# Reshaping a nanobody against a Virgibacillus exonuclease domain-containing protein

The surface covered by this nanobody had three parts: a strand bearing two tyrosines, an acidic stretch running into a proline-containing loop, and a helix mixing leucines with charged side chains. It belonged to an exonuclease domain-containing protein from Virgibacillus.

Target sequence: MFVSIDFETANEKRSSPCAVGIVIANETDIIDEYYSLIHPLAEFRSMNINIHGITPKQVEDAPTFAELWPKLYQYLSRM

Starting nanobody: DVQLQASGGGSVQAGGSLRLSCVASQNISSFIGMGWYRQVPGSQRERVALISNGLTFYAGSVEGRFTISRDNAKNSIYLQMNNLKPEDSAVYYCRATDNNGYWGQGTQVTVSS

Predicted structure:
């Protein structure tokens, strides 16, 4: 069983996540997928927006990393 | 243009319950997030509850007492408010986001001690 977790960031700092994707798979199948926007509580750089397409407007109502991660961690720890 | 219609406010004694409703003019499955905010005069609106990507999030002051839910068939979200306190008195607003942000009109909640 494999878990892939990828973040997009609003700017160059690792403390600015604005999206997360999670894929859970075995050797033959995708078992589960999860995607969420994240409110980075930080300024967006145009370079980052150009790369991933996520804008300040899209994340205005998204959960922060501090709000989101405990729920995802709990889910992942049951795997 | 997206319209959000909030209702269900009113007056209640402390410890009581109210249920707010917000009906959207379009299919709510197209929104990336929906939630409830509240505002006391002289303060900024604060996020009370959020539904985003299948998960729910609450302000610490209401966690365990308030429950946000949605009904895609009725294009509605709800806020069940239990064990209400005078501190919960505010104008409550629903909000939805796609590539734009939309606000409903407020509904007044008043909790007397």
């Amino acid at each position: 069983m494999f878990v892939s977790i990828d973040f997009e960031t609003a700017n160059e700092k690792r403390s600015s996540p604005c999206a997360v994707g999670i894929v859970i798979a075995n050797e033959t199948d995708i078992i589960d997928e999860y995607y969420s926007l994240i409110h980075p509580l930080a300024e967006f750089r145009s370079m980052n927006i150009n790369i991933h397409g996520i804008t300040p407007k899209q994340v205005e109502d998204a959960p922060t990393f501090a709000e989101l991660w405990p729920k995802l961690y709990q889910y992942l720890s049951r795997m | 243009d997206v319209q959000l219609q909030a209702s269900g406010g009113g007056s209640v004694q402390a410890g009581g319950s109210l249920r707010l409703s917000c009906v959207a003019s379009q299919n709510i499955s197209s929104f990336i997030g929906m939630g409830w905010y509240r505002q006391v005069p002289g303060s900024q609106r604060e996020r009370v509850a959020l539904i985003s990507n299948g998960l729910t999030f609450y302000a610490g002051s209401v966690e365990g007492r308030f429950t946000i839910s949605r009904d895609n068939a009725k294009n509605s979200i709800y806020l069940q408010m239990n064990n209400l306190k005078p501190e919960d008195s505010a104008v409550y607003y629903c909000r939805a986001t796609d590539n734009n942000g939309y606000w409903g009109q407020g509904t007044q909640v008043t909790v007397s001690s």

All structures were predicted, and every change in binding was a computational model's assessment of them rather than a measurement. Numbering runs sequentially along each chain, without an antibody scheme.

At the start, the binder's CDR2 lay across the target's strand (Y34 to S36), loop (D61 to P63) and helix (E67 to K71). CDR3 faced target K57 to D61, while framework residues Y37 and R47 added polar contacts.

## S52F

Replacing serine with phenylalanine at CDR2 position 52 gave a predicted gain. The serine had only grazed target Y34, S36 and P63, whereas the ring settled against L37, D61, A62 and P63, taking over loop contacts from binder L50. It probably helped by filling the space between strand and loop. S52F was carried forward.

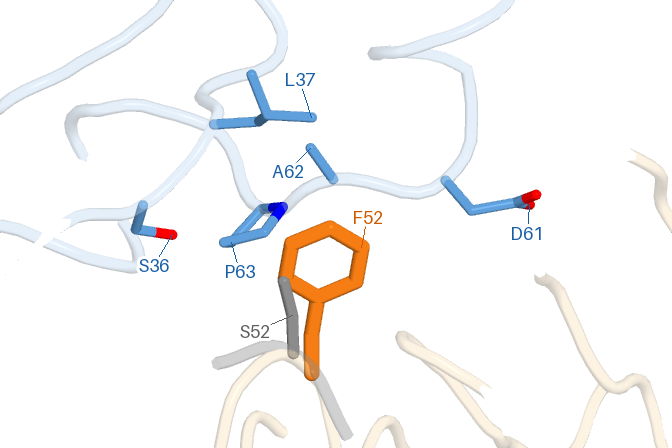
S52F beside target S36, L37, D61, A62 and P63, with the old side chain gray, the new one orange and target residues blue. Here and below, any dashes link polar atoms that lie close in one sampled model; only those that persist from model to model count as bonds in the text.

## N53T

Next door in CDR2, N53T made no appreciable difference by the score. Threonine exchanged asparagine's hydrogen bond to the target Y35 backbone for bonds to Y34 and S36, and binder N100 gained one to target K57. These polar arrangements seemed roughly equivalent, and N53 stayed.

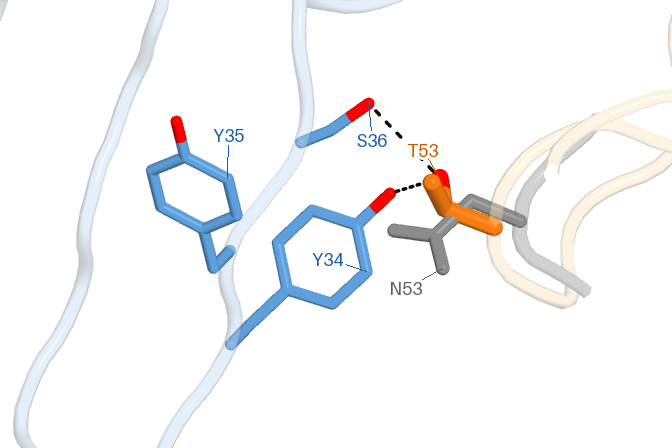
N53T with target Y34, Y35 and S36.

## T97H

The CDR3 substitution T97H brought neither a predicted gain nor a loss. Histidine preserved threonine's hydrogen bond and packing with target D61, and also reached Q58, bonding to its backbone. The cost of taking a larger polar group out of water may have offset the additions. It was not kept.

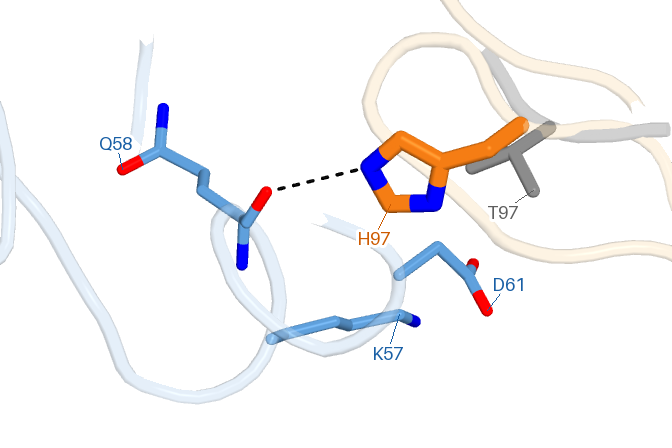
T97H with target K57, Q58 and D61.

## F57Y

With F57Y in CDR2, the candidate scored level with the best design so far. Either ring lay against target P63, E67, L68 and K71, and the added hydroxyl found no hydrogen-bond partner on the target. Binder N53 regained a backbone bond to target Y34 without evident benefit, so F57 remained.

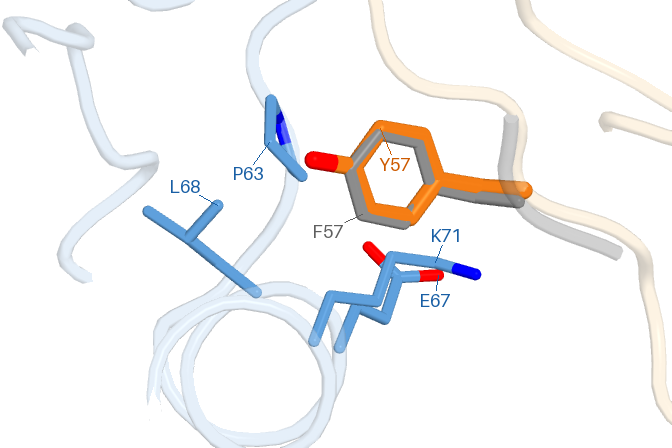
F57Y with target P63, E67, L68 and K71.

## L50K/R95Q

Combining L50K in CDR2 with R95Q in CDR3 produced a large predicted loss. Binder L50 had sat at the edge of target D61 and P63, and R95 had formed a salt bridge with D61. The candidate could not be placed reliably on the target, leaving no new contacts to interpret. Losing that charge pair could have hurt, as could the lysine, and both substitutions were dropped.

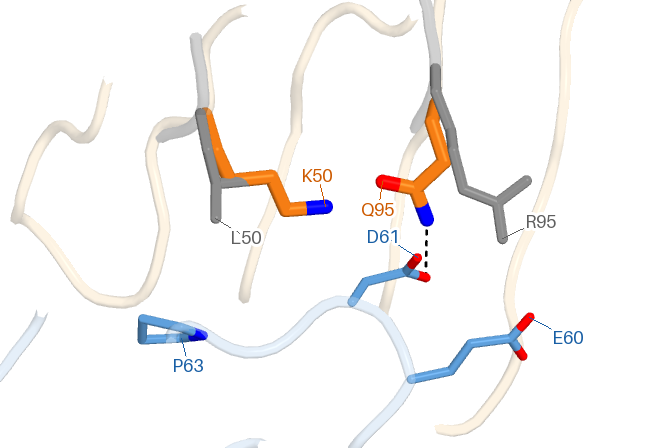
L50K/R95Q with target E60, D61 and P63.

## N99S

The score was essentially unmoved by N99S in CDR3. Asparagine and serine each just brushed target K57, so there was apparently little to win or lose between these two polar side chains. N99 was retained.

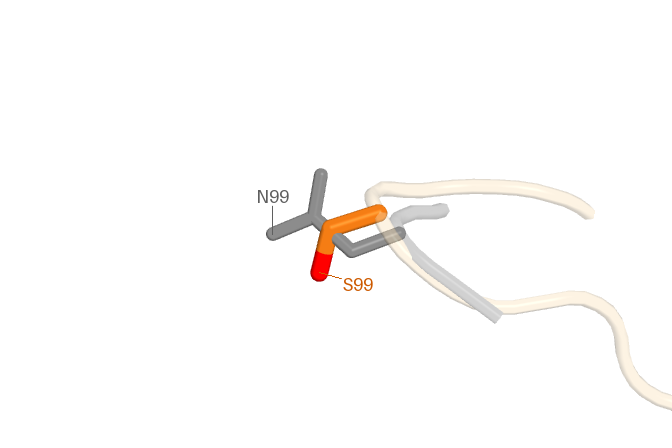
N99S, with no target residue near enough to be drawn.

## F52V/N53S

The CDR2 pair F52V/N53S was inferior by the score and was set aside. Of the ring's four target partners, valine held only P63. Serine kept the bond to the target Y35 backbone and rested against Y34 and S36. The shrunken contact at position 52 was the likelier cause, although the substitutions were not tested separately.

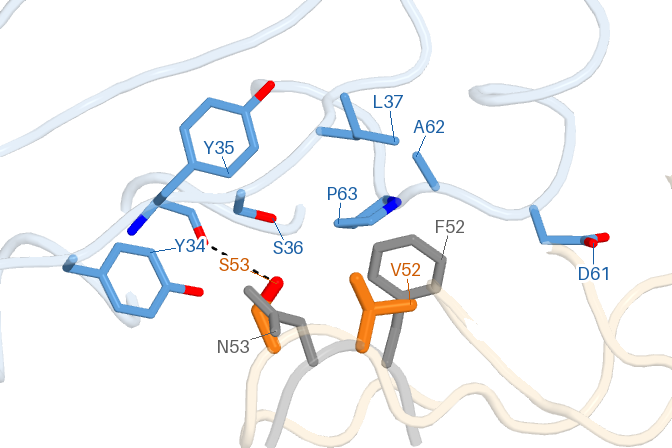
F52V/N53S with target Y34 to L37 and D61 to P63.

## F52P

A large predicted loss followed F52P, which was discarded. No dependable binding geometry emerged to compare with the ring's position against target L37 and the loop. Proline removes the aromatic surface and restricts the backbone, so it may also have distorted CDR2.

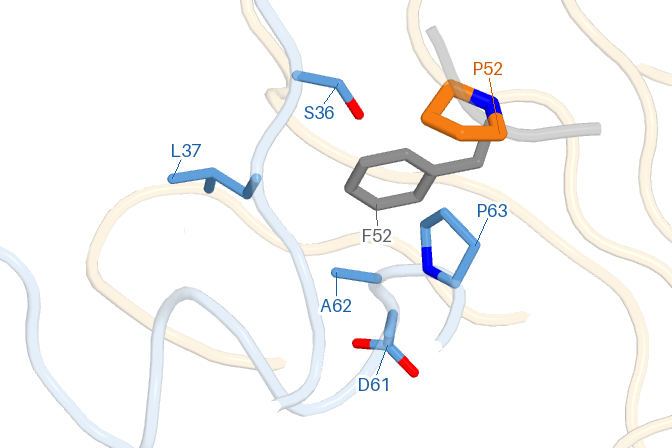
F52P with target S36, L37, D61, A62 and P63.

## F52D

By the score, F52D was inferior to the best design so far. Aspartate hydrogen-bonded to target S36 and touched P63, but gave up packing against L37, D61 and A62. A carboxylate probably suited this partly nonpolar site near an acidic residue poorly. New bonds from binder R47 to the target loop's backbone did not compensate, and F52 stayed.

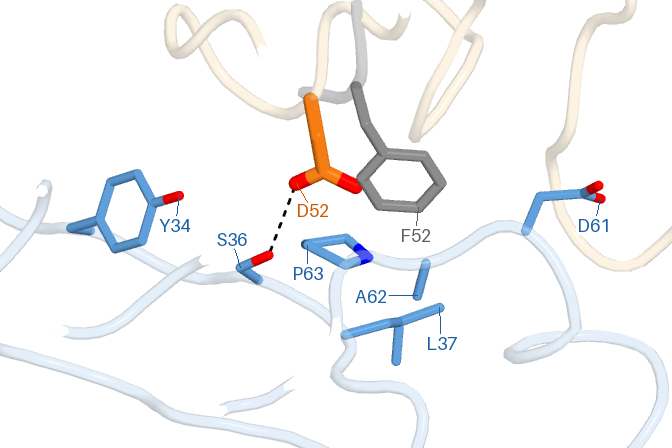
F52D with target Y34, S36, L37, D61, A62 and P63.

## L55Y/T97V

Together, L55Y in CDR2 and T97V in CDR3 delivered a large predicted gain. Tyrosine kept leucine's contacts with target Y34 and K71 and extended to L72. Valine, similar to threonine in shape, still leaned on target D61 but lost the hydrogen bond. Meanwhile, binder N53 shifted its hydrogen bonding from target Y35 to Y34 and S36.

A broader ring between strand and helix was a plausible explanation, but this candidate could not apportion the credit. Both substitutions were carried forward.

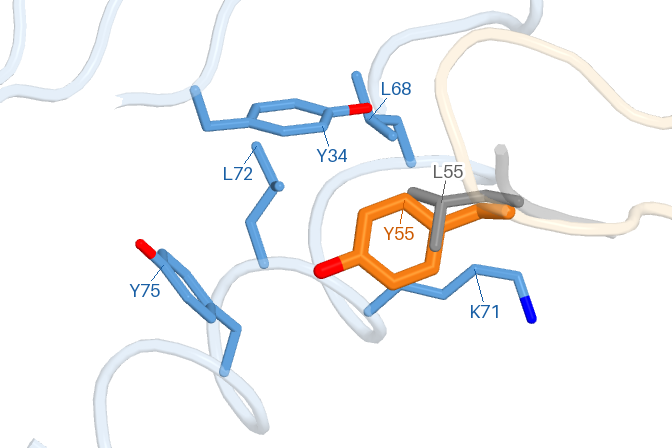
L55Y with target Y34, L68, K71, L72 and Y75.

## L50K

On its own, L50K was far inferior by the score and was rejected. Leucine had scarcely reached target D61, while lysine bonded to the backbone of D61 and A62 and lay against P63. These added contacts did not explain the loss. One possibility was that confining a charge at the interface cost more than the hydrogen bonds repaid.

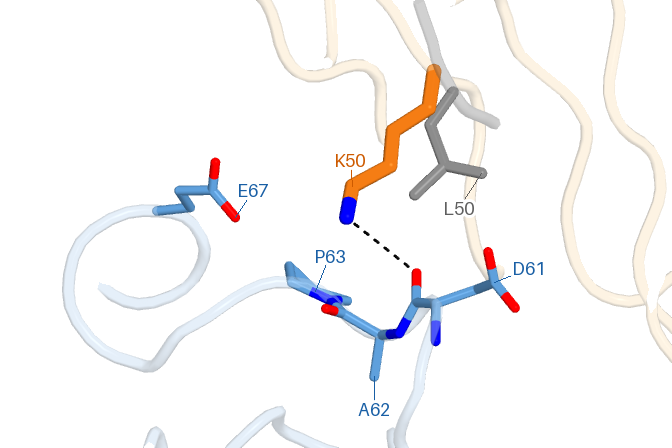
L50K with target D61, A62, P63 and E67.

## Y55Q

Y55Q in CDR2 caused a large predicted loss. Glutamine hydrogen-bonded to target Y34 and stayed against K71, but lacked the ring's packing with Y34 and L72. Binder N53 also lost its bonds to target Y34 and S36. The site appeared to prefer a broad ring to a flexible amide, and Y55 was kept.

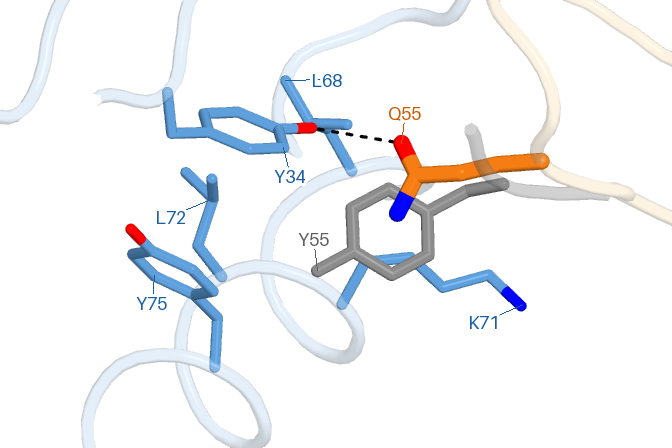
Y55Q with target Y34, L68, K71, L72 and Y75.

## N53Y

The N53Y candidate was superior by the score and became the best design so far. The backbone hydrogen bond to target Y34 survived, and although the bond to S36 went, tyrosine lay along the strand from Y34 through L37. Since threonine had changed little here in an earlier background, wider coverage of the strand seemed more useful than rearranged hydrogen bonds.

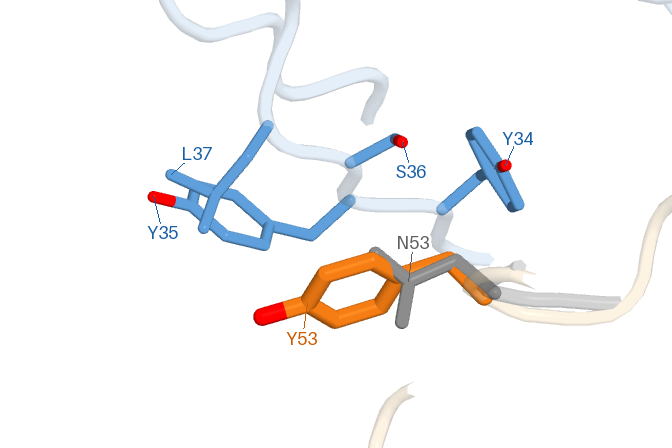
N53Y with target Y34, Y35, S36 and L37.

## F52L

Putting leucine at binder position 52 led to a large predicted loss, and it was not adopted. Where phenylalanine had spanned target L37, D61, A62 and P63, leucine packed only against A62. Hydrophobic character alone was apparently insufficient without the ring's reach and flat shape.

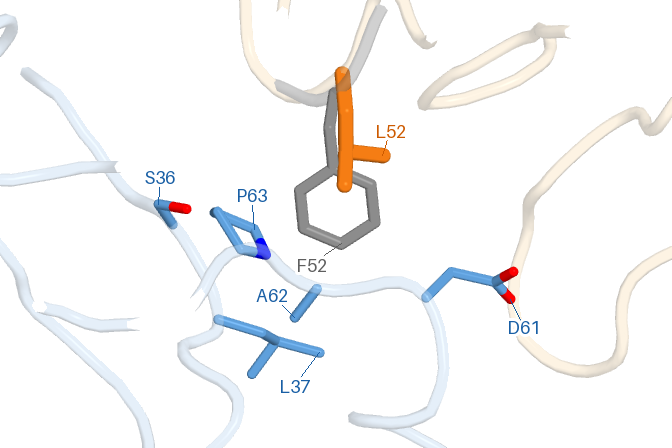
F52L with target S36, L37, D61, A62 and P63.

## Y55D

Y55D registered a predicted loss and was passed over. By this stage the tyrosine rested on target Y34 and K71. Aspartate kept the K71 contact but replaced packing against Y34 with a hydrogen bond, and binder F52 and Y53 each lost a contact. The positive charge of target K71 might have made aspartate less costly than glutamine, though no salt bridge appeared and the backgrounds differed.

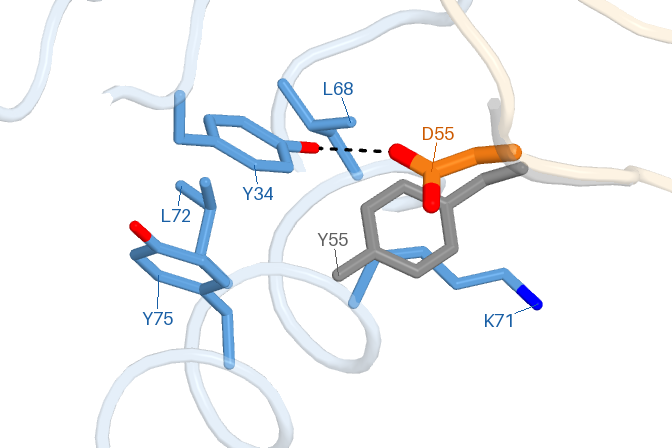
Y55D with target Y34, L68, K71, L72 and Y75.

## T56W/V97H

The candidate joining T56W in CDR2 to V97H in CDR3 was far inferior by the score. Position 56 kept its backbone hydrogen bond to target K71, and position 97 still met target D61, so the contacts offered no explanation. Histidine had earlier matched threonine at 97, but was never compared with valine alone, leaving either substitution a possible cause. Neither was retained.

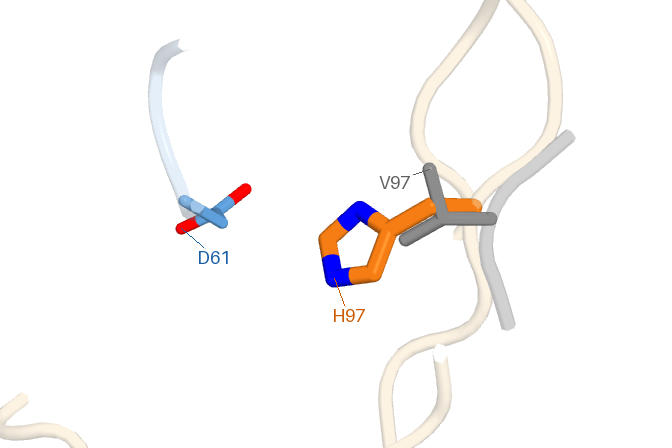
V97H with target D61.

## F52Q

For F52Q in CDR2, the predicted loss was large. Glutamine hydrogen-bonded to target S36 and the L37 backbone and still touched L37, but let go of the loop. Binder Y53 and Y55 also lost contacts, suggesting that the phenylalanine helped seat its neighbors. F52 remained in place.

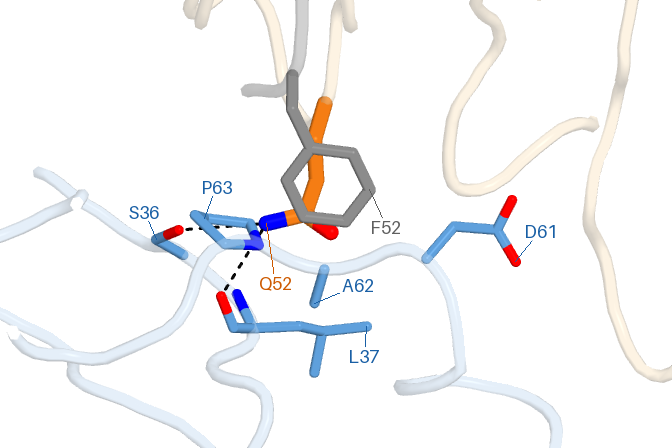
F52Q with target S36, L37, D61, A62 and P63.

## The final design: S52F/N53Y/L55Y/T97V

The best design overall carried S52F/N53Y/L55Y/T97V. It was far superior to the starting nanobody by the score, and its interface was predicted with confidence.

Final sequence: DVQLQASGGGSVQAGGSLRLSCVASQNISSFIGMGWYRQVPGSQRERVALIFYGYTFYAGSVEGRFTISRDNAKNSIYLQMNNLKPEDSAVYYCRAVDNNGYWGQGTQVTVSS

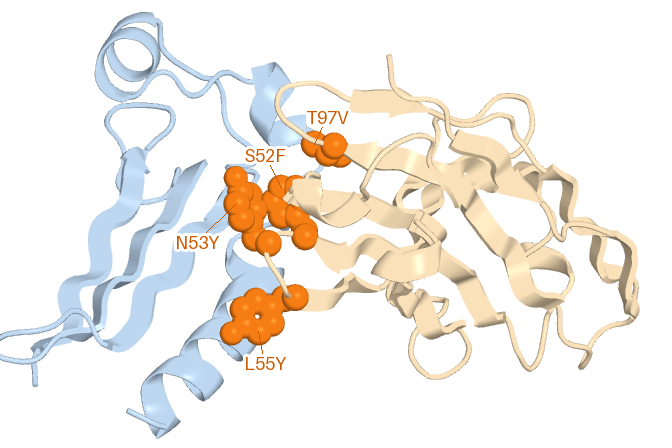
The whole final complex, with the target pale blue, the binder pale orange and side chains that differ from the start as orange spheres.

## What this target wants from a binder

The predictions favored an aromatic CDR2 spread over the target's strand, loop and helix. At binder position 52, phenylalanine bridged target L37 and the D61 to P63 loop, and no alternative tried matched it. Tyrosine was preferred at 53, along the strand, and at 55, between target Y34 and K71. Position 57 covered target P63 and the helix about equally well as phenylalanine or tyrosine.

Around those rings, the favored design met the target's acidic residues with complementary partners. Binder R47 paired with target E67, binder R95 with E60 and D61, and binder Y37 hydrogen-bonded to D61, while the backbone of binder T56 bonded to target K71. None of these was tested alone. Valine at 97 sat against target D61, although its contribution was never separated from that of L55Y.

The predictions disfavored smaller aliphatic residues, polar residues or proline at 52, glutamine or aspartate at 55, lysine at 50, and the bulky T56W/V97H combination. At 52 and 55, new hydrogen bonds repeatedly failed to make up for the loss of a well-seated ring.